A tryptophan sits on a loop at the binding site of this target, an ATP-dependent Zn protease from Pseudomonadaceae, offering its broad ring in a surface otherwise rich in lysines and arginines. The binder is a 65-residue miniprotein that meets this surface with two helices and an N-terminal loop. All structures and outcomes here are computed predictions rather than measurements, and real binding may differ.

Target sequence: MPATLKTLFLPAAIALATALPLTANADSPRNLGWIEQGVIEPADMTVKFKLDTGALTSSMHAEDIERFERDGEQWVRFKVALEDLKSESLISKTFERPLERDLSVRGAGGSEERPVVRMDVCIAGERLNEEFSLRDRSNMHYPVLLGRRTLDQLGNVDSSRTYTTTPDCASNNA

Starting binder: PPKPLTEDEERQLGPIDQQLQAQRARMMAALKEAGASEAGLEEFGRMMNDTIDMMLLAYGELIRQ

Co-folded model of the target and the binder:
């Protein structure tokens, strides 16, 4: 199977080296908890990330979401105001990012378009620049959901575990 | 506003979240077979996940009693 092609790299050449497969395990996918701490890097705030295997596109809490035009291109201004888990203080920052695309959604008030922007995050020791749909998640428990597009870069999700990693990316310039 | 889940409650509720997410995945697969567009599937999946989050908060209240 194409998905198992990565495991094909290992087996034949190392058949009897079961005692020292340490380098062979360097490519094993990580198992992450269904909830992990992560950092929204441009805001330097640590929040809960739900690793949502059922969603394709990640979602990030934002408020005061406004579209505007800059030099003939569509941009989005938005505020992220969340309690930082590290300091236990409210951190609030306003961002301006290019609009990557719109995500059409249906809500109780009818159809809306949610802007998708790119944001830098740190999770599981990895710095990632990923697409996030923006919406007001103030009534939701988790301010950030990571979808499959992002999770494919991180590893597997273990629903029996939580908080298995520390969001420390100081040595990672990704 | 609902009280946030504690880390202990999150650990206890993980198996319940797993069951709800598995049901969500089955429903999305069925909707895809029924001809739902990619945009429609993403919207429905997000709506279900919002519902699951609210259910987890409610379950947190139940286990605190």
């Amino acid at each position: 199977m194409p998905a198992t092609l990565k495991t094909l790299f290992l087996p034949a050449a190392i058949a009897l080296a079961t005692a020292l497969p340490l380098t062979a395990n360097a490519d094993s996918p990580r198992n992450l908890g269904w909830i992990e701490q992560g950092v929204i890097e441009p805001a330097d705030m640590t929040v809960k990330f739900k690793l949502d295997t059922g969603a394709l596109t990640s979602s990030m809490h934002a408020e005061d979401i406004e579209r505007f035009e800059r030099d003939g291109e569509q941009w989005v201004r938005f505020k992220v105001a969340l309690e930082d888990l590290k300091s236990e203080s409210l951190i609030s920052k306003t961002f301006e990012r290019p609009l990557e695309r719109d995500l059409s959604v249906r809500g109780a008030g009818g159809s809306e378009e949610r802007p998708v922007v790119r944001m830098d995050v740190c999770i599981a020791g990895e710095r990632l620049n990923e697409e996030f749909s923006l919406r007001d998640r103030s009534n939701m428990h988790y301010p950030v959901l990571l979808g499959r597009r992002t999770l494919d870069q991180l590893g597997n999700v273990d629903s029996s575990r939580t908080y298995t990693t520390t969001p420390d990316c100081a040595s990672n310039n990704a | 506003p609902p009280k946030p889940l504690t880390e202990d409650e999150e650990r206890q509720l993980g198996p319940i979240d797993q069951q709800l997410q598995a049901q969500r995945a089955r429903m999305m697969a069925a909707l895809k077979e029924a001809g739902a567009s990619e945009a429609g599937l993403e919207e429905f999946g997000r709506m279900m996940n919002d519902t699951i989050d609210m259910m987890l908060l409610a379950y947190g209240e139940l286990i605190r009693q």

The tryptophan is the target's Trp34, and the binder's Asp17 and Leu56 rest against it. On helix 1, the binder's Glu10, Asp17 and Arg24 form salt bridges with target Lys48, Lys50 and Asp52, respectively. On helix 2, Asp50 pairs with target Arg135, and Asp53 with target Lys50 and Arg137. Each round makes a substitution in the incumbent, the best design so far, and is judged against it.

Round 1 makes Gly45Asn in helix 2, and the modelled interface improves. The glycine has no stable contact, while the asparagine just reaches target Gly54 and Ala55. Contacts also rearrange elsewhere: binder Glu10, for instance, gains a backbone hydrogen bond with target Trp34 and loses its hydrogen bond to His141. The gain may come from the added reach or from replacing a flexible glycine within a helix. Asn45 is carried forward.

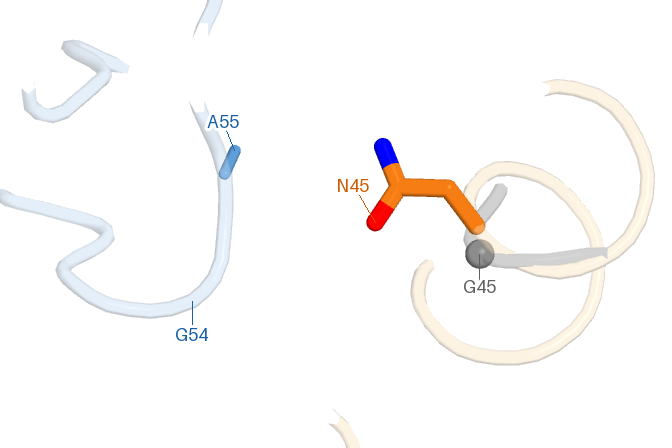
Gly45Asn beside target Gly54 and Ala55, with the old binder laid onto the new pose, the old side chain in gray, the new in orange and target residues in blue. Throughout, dashed lines are the polar contacts of just the one model drawn; the description keeps to bonds found in a majority of the models.

Ile52Trp, in round 2, is predicted to impair binding. The isoleucine on helix 2 grazes target Lys50, whereas the much larger tryptophan finds no lasting partner. Binder Ala39 and Glu43 also lose their packing against target Ser104 and Gly107. The ring may disturb how the helix sits while adding nothing of its own, and Ile52 stays.

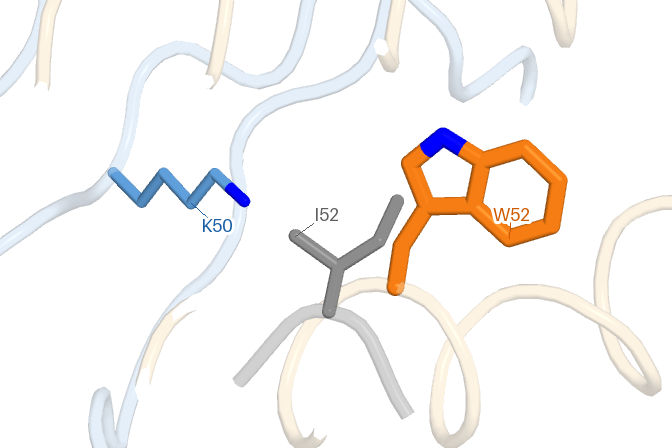
Ile52Trp, shown with target Lys50.

Round 3 tries Arg26Lys on helix 1, which is predicted to be neutral. Neither side chain engages the target consistently, and both are long and positively charged, so the interface has little reason to respond. The incumbent is unchanged.

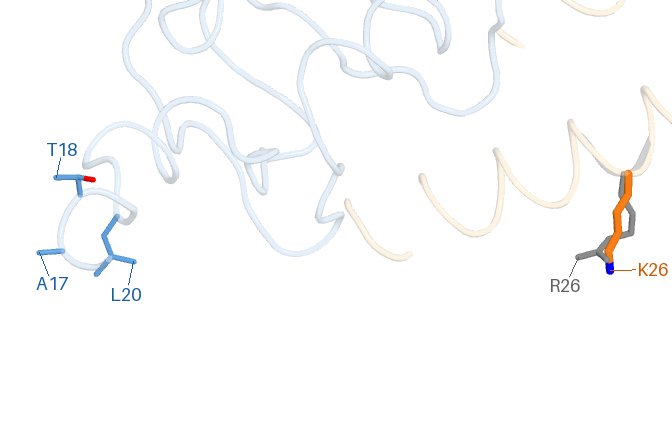
Arg26Lys, with target Ala17, Thr18 and Leu20 drawn.

With Gln18Ile in round 4, the modelled interface deteriorates. This helix 1 glutamine both lies against target Ser159 and hydrogen-bonds to it. Isoleucine preserves the packing but has no polar group to offer a serine, so the missing bond is the likely cost. The binder keeps Gln18.

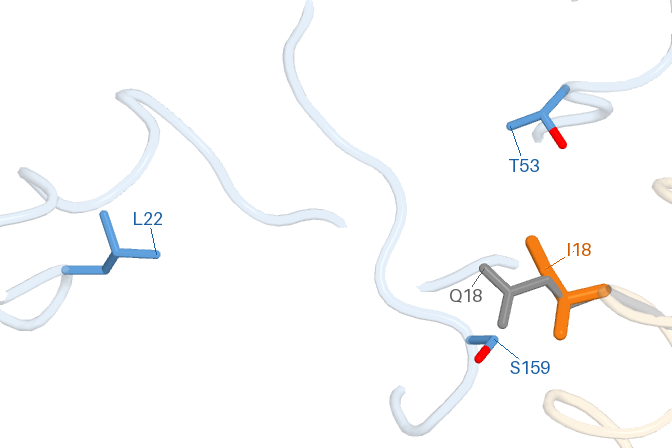
Gln18Ile and the target's Leu22, Thr53 and Ser159.

Round 5 brings Gln21Asp, a turn further along helix 1, and it is predicted to destabilize the complex. Glutamine lightly brushes target Lys50, Asp52, Thr53 and Gly54. Aspartate puts a negative charge near that of Asp52, and repulsion probably explains why a lightly engaged position can still do harm. The substitution is dropped.

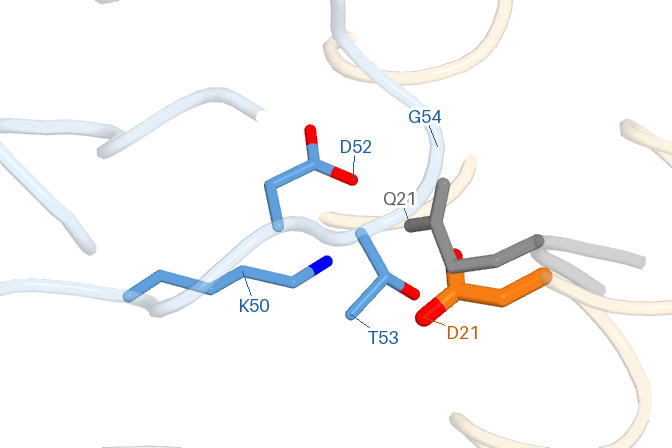
Gln21Asp among target Lys50, Asp52, Thr53 and Gly54.

In round 6, Leu57Val is predicted to improve binding greatly. Leucine, late in helix 2, contacts target His141, while the shorter valine nestles against both Met140 and His141. The binder shifts, and Pro2 in its N-terminal loop comes to lie along target Asn139, Met140 and His141. Some contacts are given up, including the salt bridge from binder Arg24 to target Asp52. A plausible reading is that the smaller side chain lets the binder settle more snugly against this target loop. Val57 joins Asn45 in the incumbent.

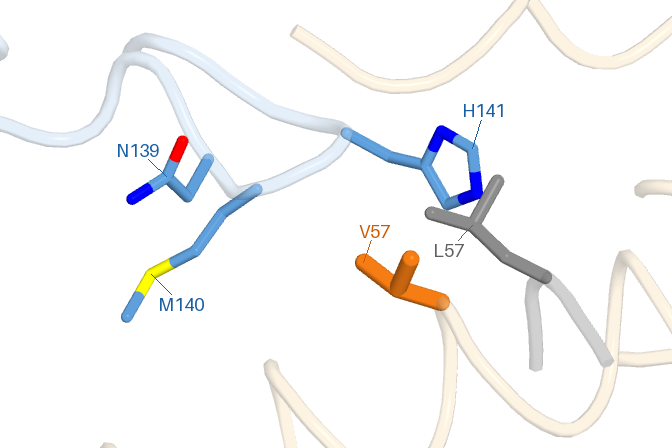
Leu57Val next to target Asn139, Met140 and His141.

Leu56Glu follows in round 7 and leaves the modelled interface about as good as before. The binder's leucine leans on target Trp34, and glutamate exchanges that contact for a salt bridge with target Lys50. Binder Arg24 also regains its bridge to target Asp52. The electrostatic gains seem to balance the lost hydrophobic packing, and the incumbent retains leucine.

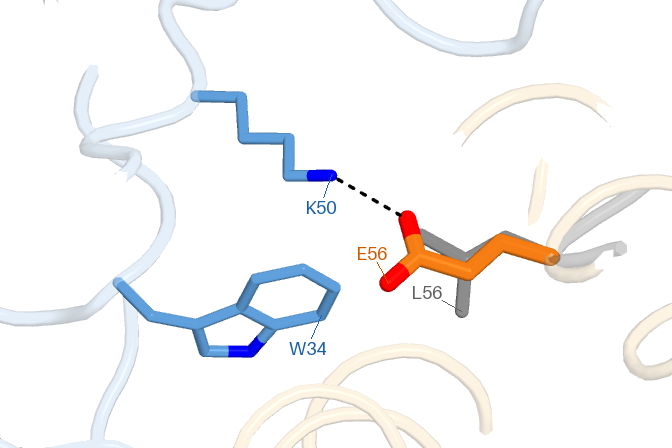
Leu56Glu in the binder, with target Trp34 and Lys50.

Round 8 tests Glu10Phe, which is predicted to be strongly deleterious. Early in helix 1, the glutamate forms a salt bridge with target Lys48, hydrogen bonds with Tyr142 and Tyr163, and a backbone hydrogen bond with Trp34. Phenylalanine lies against target Ile35, His141 and Tyr142 but makes none of those polar links. The binder moves, and its Pro2 comes off the target loop. Aromatic packing appears to be a poor replacement for the carboxylate's network, so Glu10 remains.

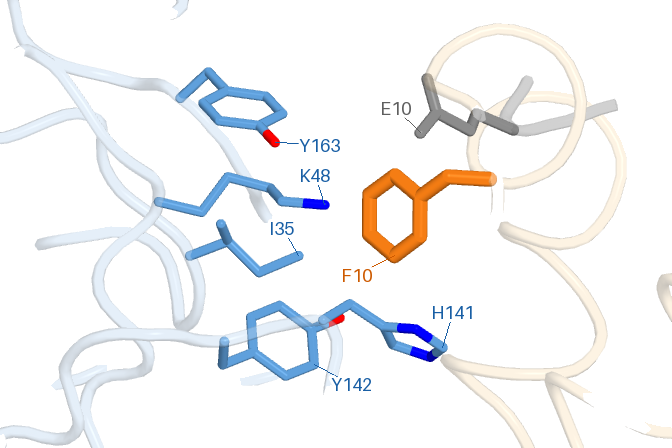
Glu10Phe with target Ile35, Lys48, His141, Tyr142 and Tyr163, the old binder laid onto the new pose.

Under Asp50Tyr in round 9, the modelled interface deteriorates sharply. In the incumbent, this helix 2 aspartate pairs with target Arg114 and Arg135. Tyrosine trades those salt bridges for contact with target Met140, and the pose shifts. The arginines presumably favor a compact counter-charge over a bulky neutral ring. Asp50 is kept.

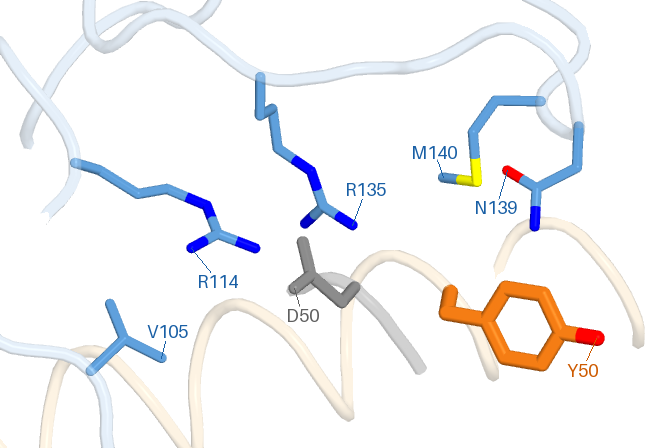
Asp50Tyr amid target Val105, Arg114, Arg135, Asn139 and Met140.

Round 10 makes Arg24Gln on helix 1, with no appreciable change in predicted binding. The incumbent's arginine rests on target Gly54 but sits near the positive charge of target Arg148. Glutamine removes that like-charge pairing and only skims Gly54, while binder Gln21 picks up hydrogen bonds to target Thr53 and the Gly54 backbone. Gains and losses may cancel, and Arg24 stays.

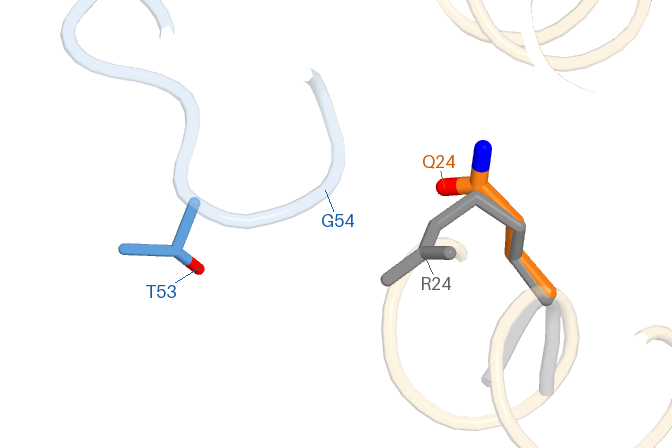
Arg24Gln alongside target Thr53 and Gly54.

Leu56Ala, the substitution in round 11, is predicted to be deleterious. Alanine loses the leucine's contact with target Trp34 and makes only a glancing one with His141. The comparison with glutamate is useful: both give up the tryptophan, but glutamate supplies a salt bridge in return. This suggests that the position needs a side chain long enough to engage the target in one way or the other. The leucine is retained.

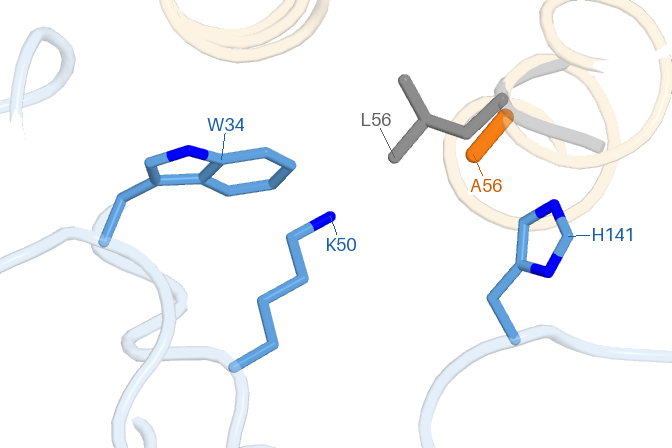
Leu56Ala in the binder, with target Trp34, Lys50 and His141.

Round 12 reverses a charge with Arg24Asp, and the predicted effect is neutral. Aspartate loses the packing on target Gly54, escapes the like charge of Arg148 and makes no persistent contact of its own. Together with the glutamine result, this implies that position 24 contributes little on balance in this pose. The incumbent stands.

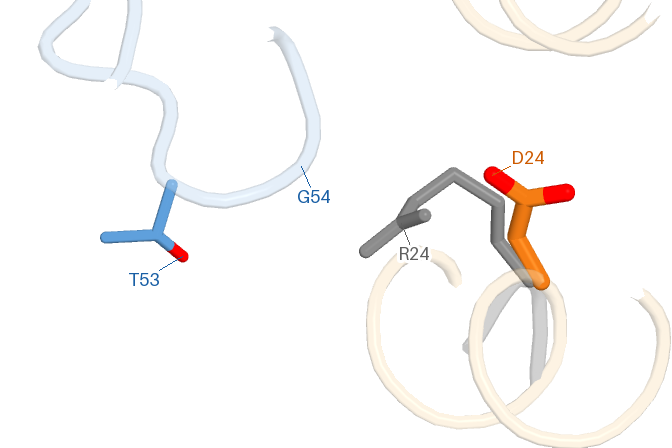
Arg24Asp, shown with target Thr53 and Gly54.

In round 13, Lys enters the N-terminal loop through Leu5Lys, which is predicted to destabilize the complex severely. The leucine lies against target His141 and makes a backbone hydrogen bond with target Lys48. Lysine still touches His141 and even hydrogen-bonds to it, but it loses the backbone link and brings a positive charge close to Lys48. Those costs probably outweigh the new bond. Leu5 stays.

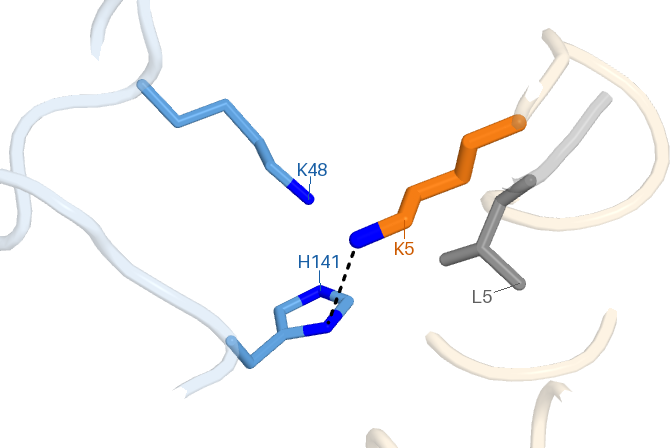
Leu5Lys near target Lys48 and His141, with the old binder superimposed on the new pose.

Round 14 tries Glu10Trp, and predicted binding is greatly impaired. The glutamate's links to target Trp34, Lys48, Tyr142 and Tyr163 all vanish. The new tryptophan contacts only His141, and the binder adopts a different pose. Both aromatic replacements move the binder, which suggests that the glutamate's polar network helps fix its orientation. Glu10 is again kept.

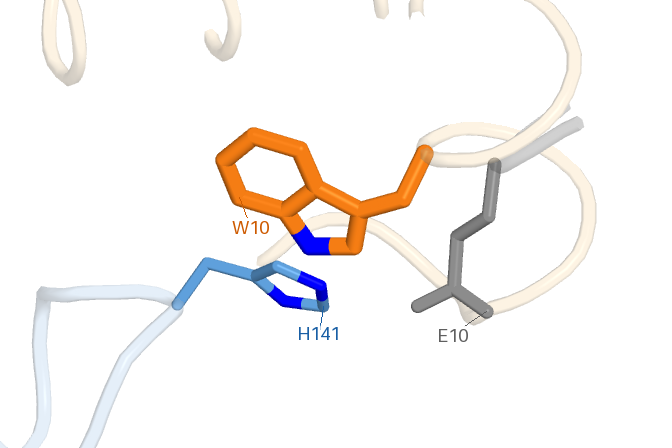
Glu10Trp and target His141, with the old binder laid onto the new pose.

Ala25Asp, in round 15, is predicted to be beneficial. The alanine on helix 1 has no regular contact, and the aspartate merely grazes target Gly54, which hardly explains the result. The effect may be indirect. Neighboring binder Arg24 recovers its salt bridge with target Asp52 and is no longer close to Arg148, and binder Glu42 gains packing on target Leu56, although binder Leu5 and Gln21 lose hydrogen bonds. Asp25 becomes part of the incumbent.

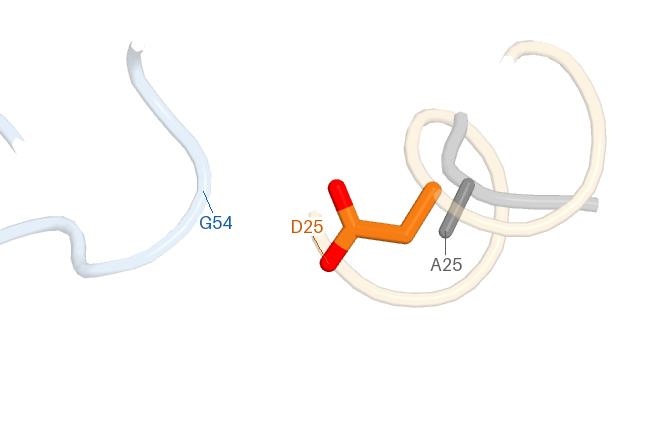
Ala25Asp beside target Gly54.

With Met54Arg in round 16, the modelled interface holds level. The methionine on helix 2 lies against target Asn139 and Met140. Arginine gives up that packing and approaches the like-charged target Arg135. Both changes look unfavorable, so the contacts do not account for the tolerance. The substitution is not adopted.

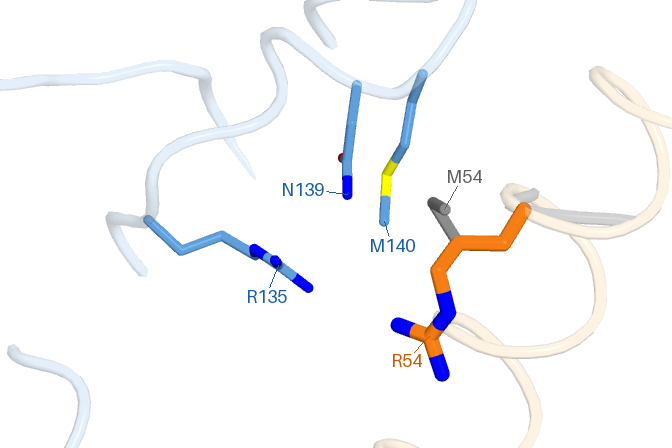
Met54Arg with target Arg135, Asn139 and Met140.

Round 17 makes Glu43His, which is predicted to neither improve nor impair binding. The glutamate, early in helix 2, packs against target Arg106, forms a salt bridge with it and hydrogen-bonds to its backbone. Histidine loses the bridge but keeps the rest and adds contact with target Val105. The charge seems dispensable when the packing and backbone bond survive. Glu43 remains.

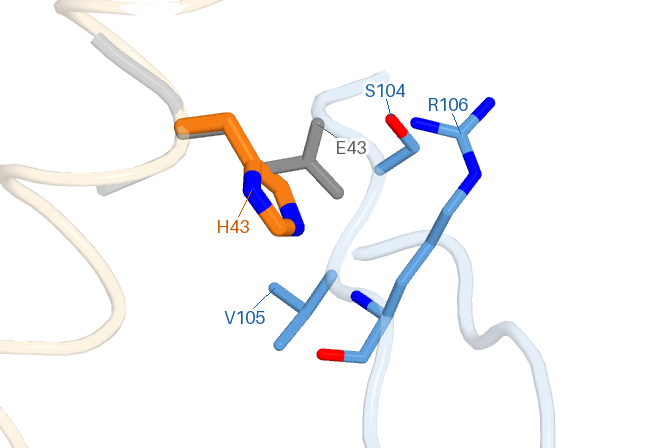
Glu43His along target Ser104, Val105 and Arg106.

Met54Glu, in round 18, leaves the predicted stability of the complex about the same. Glutamate maintains the methionine's contact with target Met140 and replaces its packing on Asn139 with a hydrogen bond. Since either charge is tolerated here, the position appears permissive, and the incumbent keeps Met54.

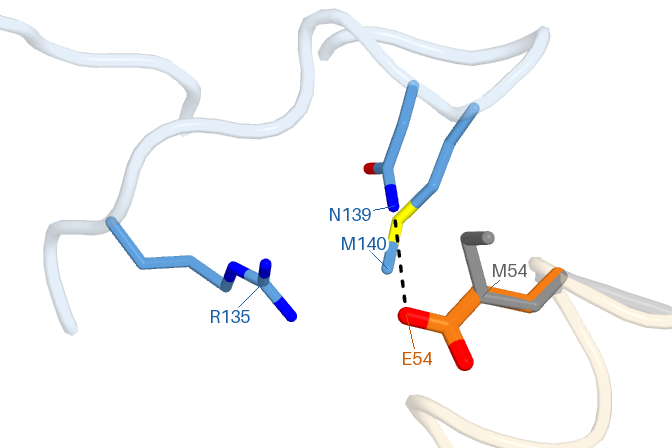
Met54Glu with target Arg135, Asn139 and Met140.

The best design overall is Ala25Asp/Gly45Asn/Leu57Val, the incumbent since round 15. Its interface is modelled with confidence, and it is predicted to bind far better than the starting design.

Final binder: PPKPLTEDEERQLGPIDQQLQAQRDRMMAALKEAGASEAGLEEFNRMMNDTIDMMLVAYGELIRQ

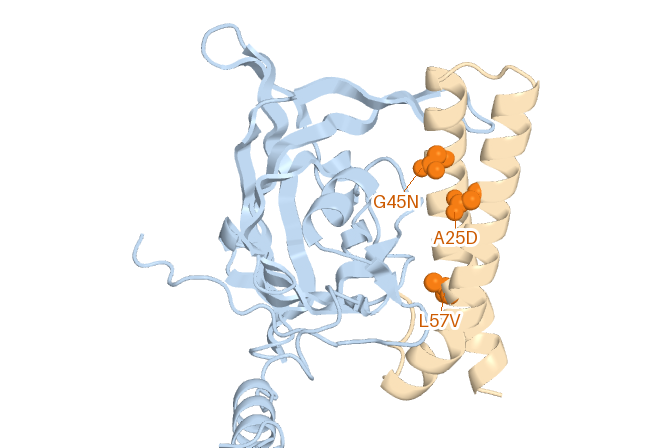
The whole final complex, with the target in pale blue, the binder in pale orange and the side chains that differ from the start as orange spheres.

For this target, the predictions favor acidic side chains placed against its basic residues. The clearest cases are binder Glu10, which ties together target Lys48, Tyr142 and Tyr163, and binder Asp50, which pairs with target Arg114 and Arg135. The binder's Asp17 and Asp53 follow the same pattern at target Lys50, though neither is varied here.

Around those charges, the models favor hydrophobic side chains of suitable size: a compact valine at binder position 57 against target Met140 and His141, and leucine at position 5 against His141. Position 56 can use either leucine on target Trp34 or glutamate paired with Lys50. Polar side chains suit several other places, with glutamine at 18 bonding to target Ser159, asparagine at 45 bonding in the final model to the backbone of target Gly54 and Leu56, and aspartate at 25 perhaps helping indirectly. Binder positions 24, 26, 43 and 54 tolerate the substitutions tried.

The predictions argue against aromatic rings in place of the binder's Glu10 or Asp50, a positive charge at position 5 near target Lys48, and a negative charge at position 21 near target Asp52. They also disfavor tryptophan at binder position 52, losing the hydrogen bond at 18, and trimming 56 to alanine.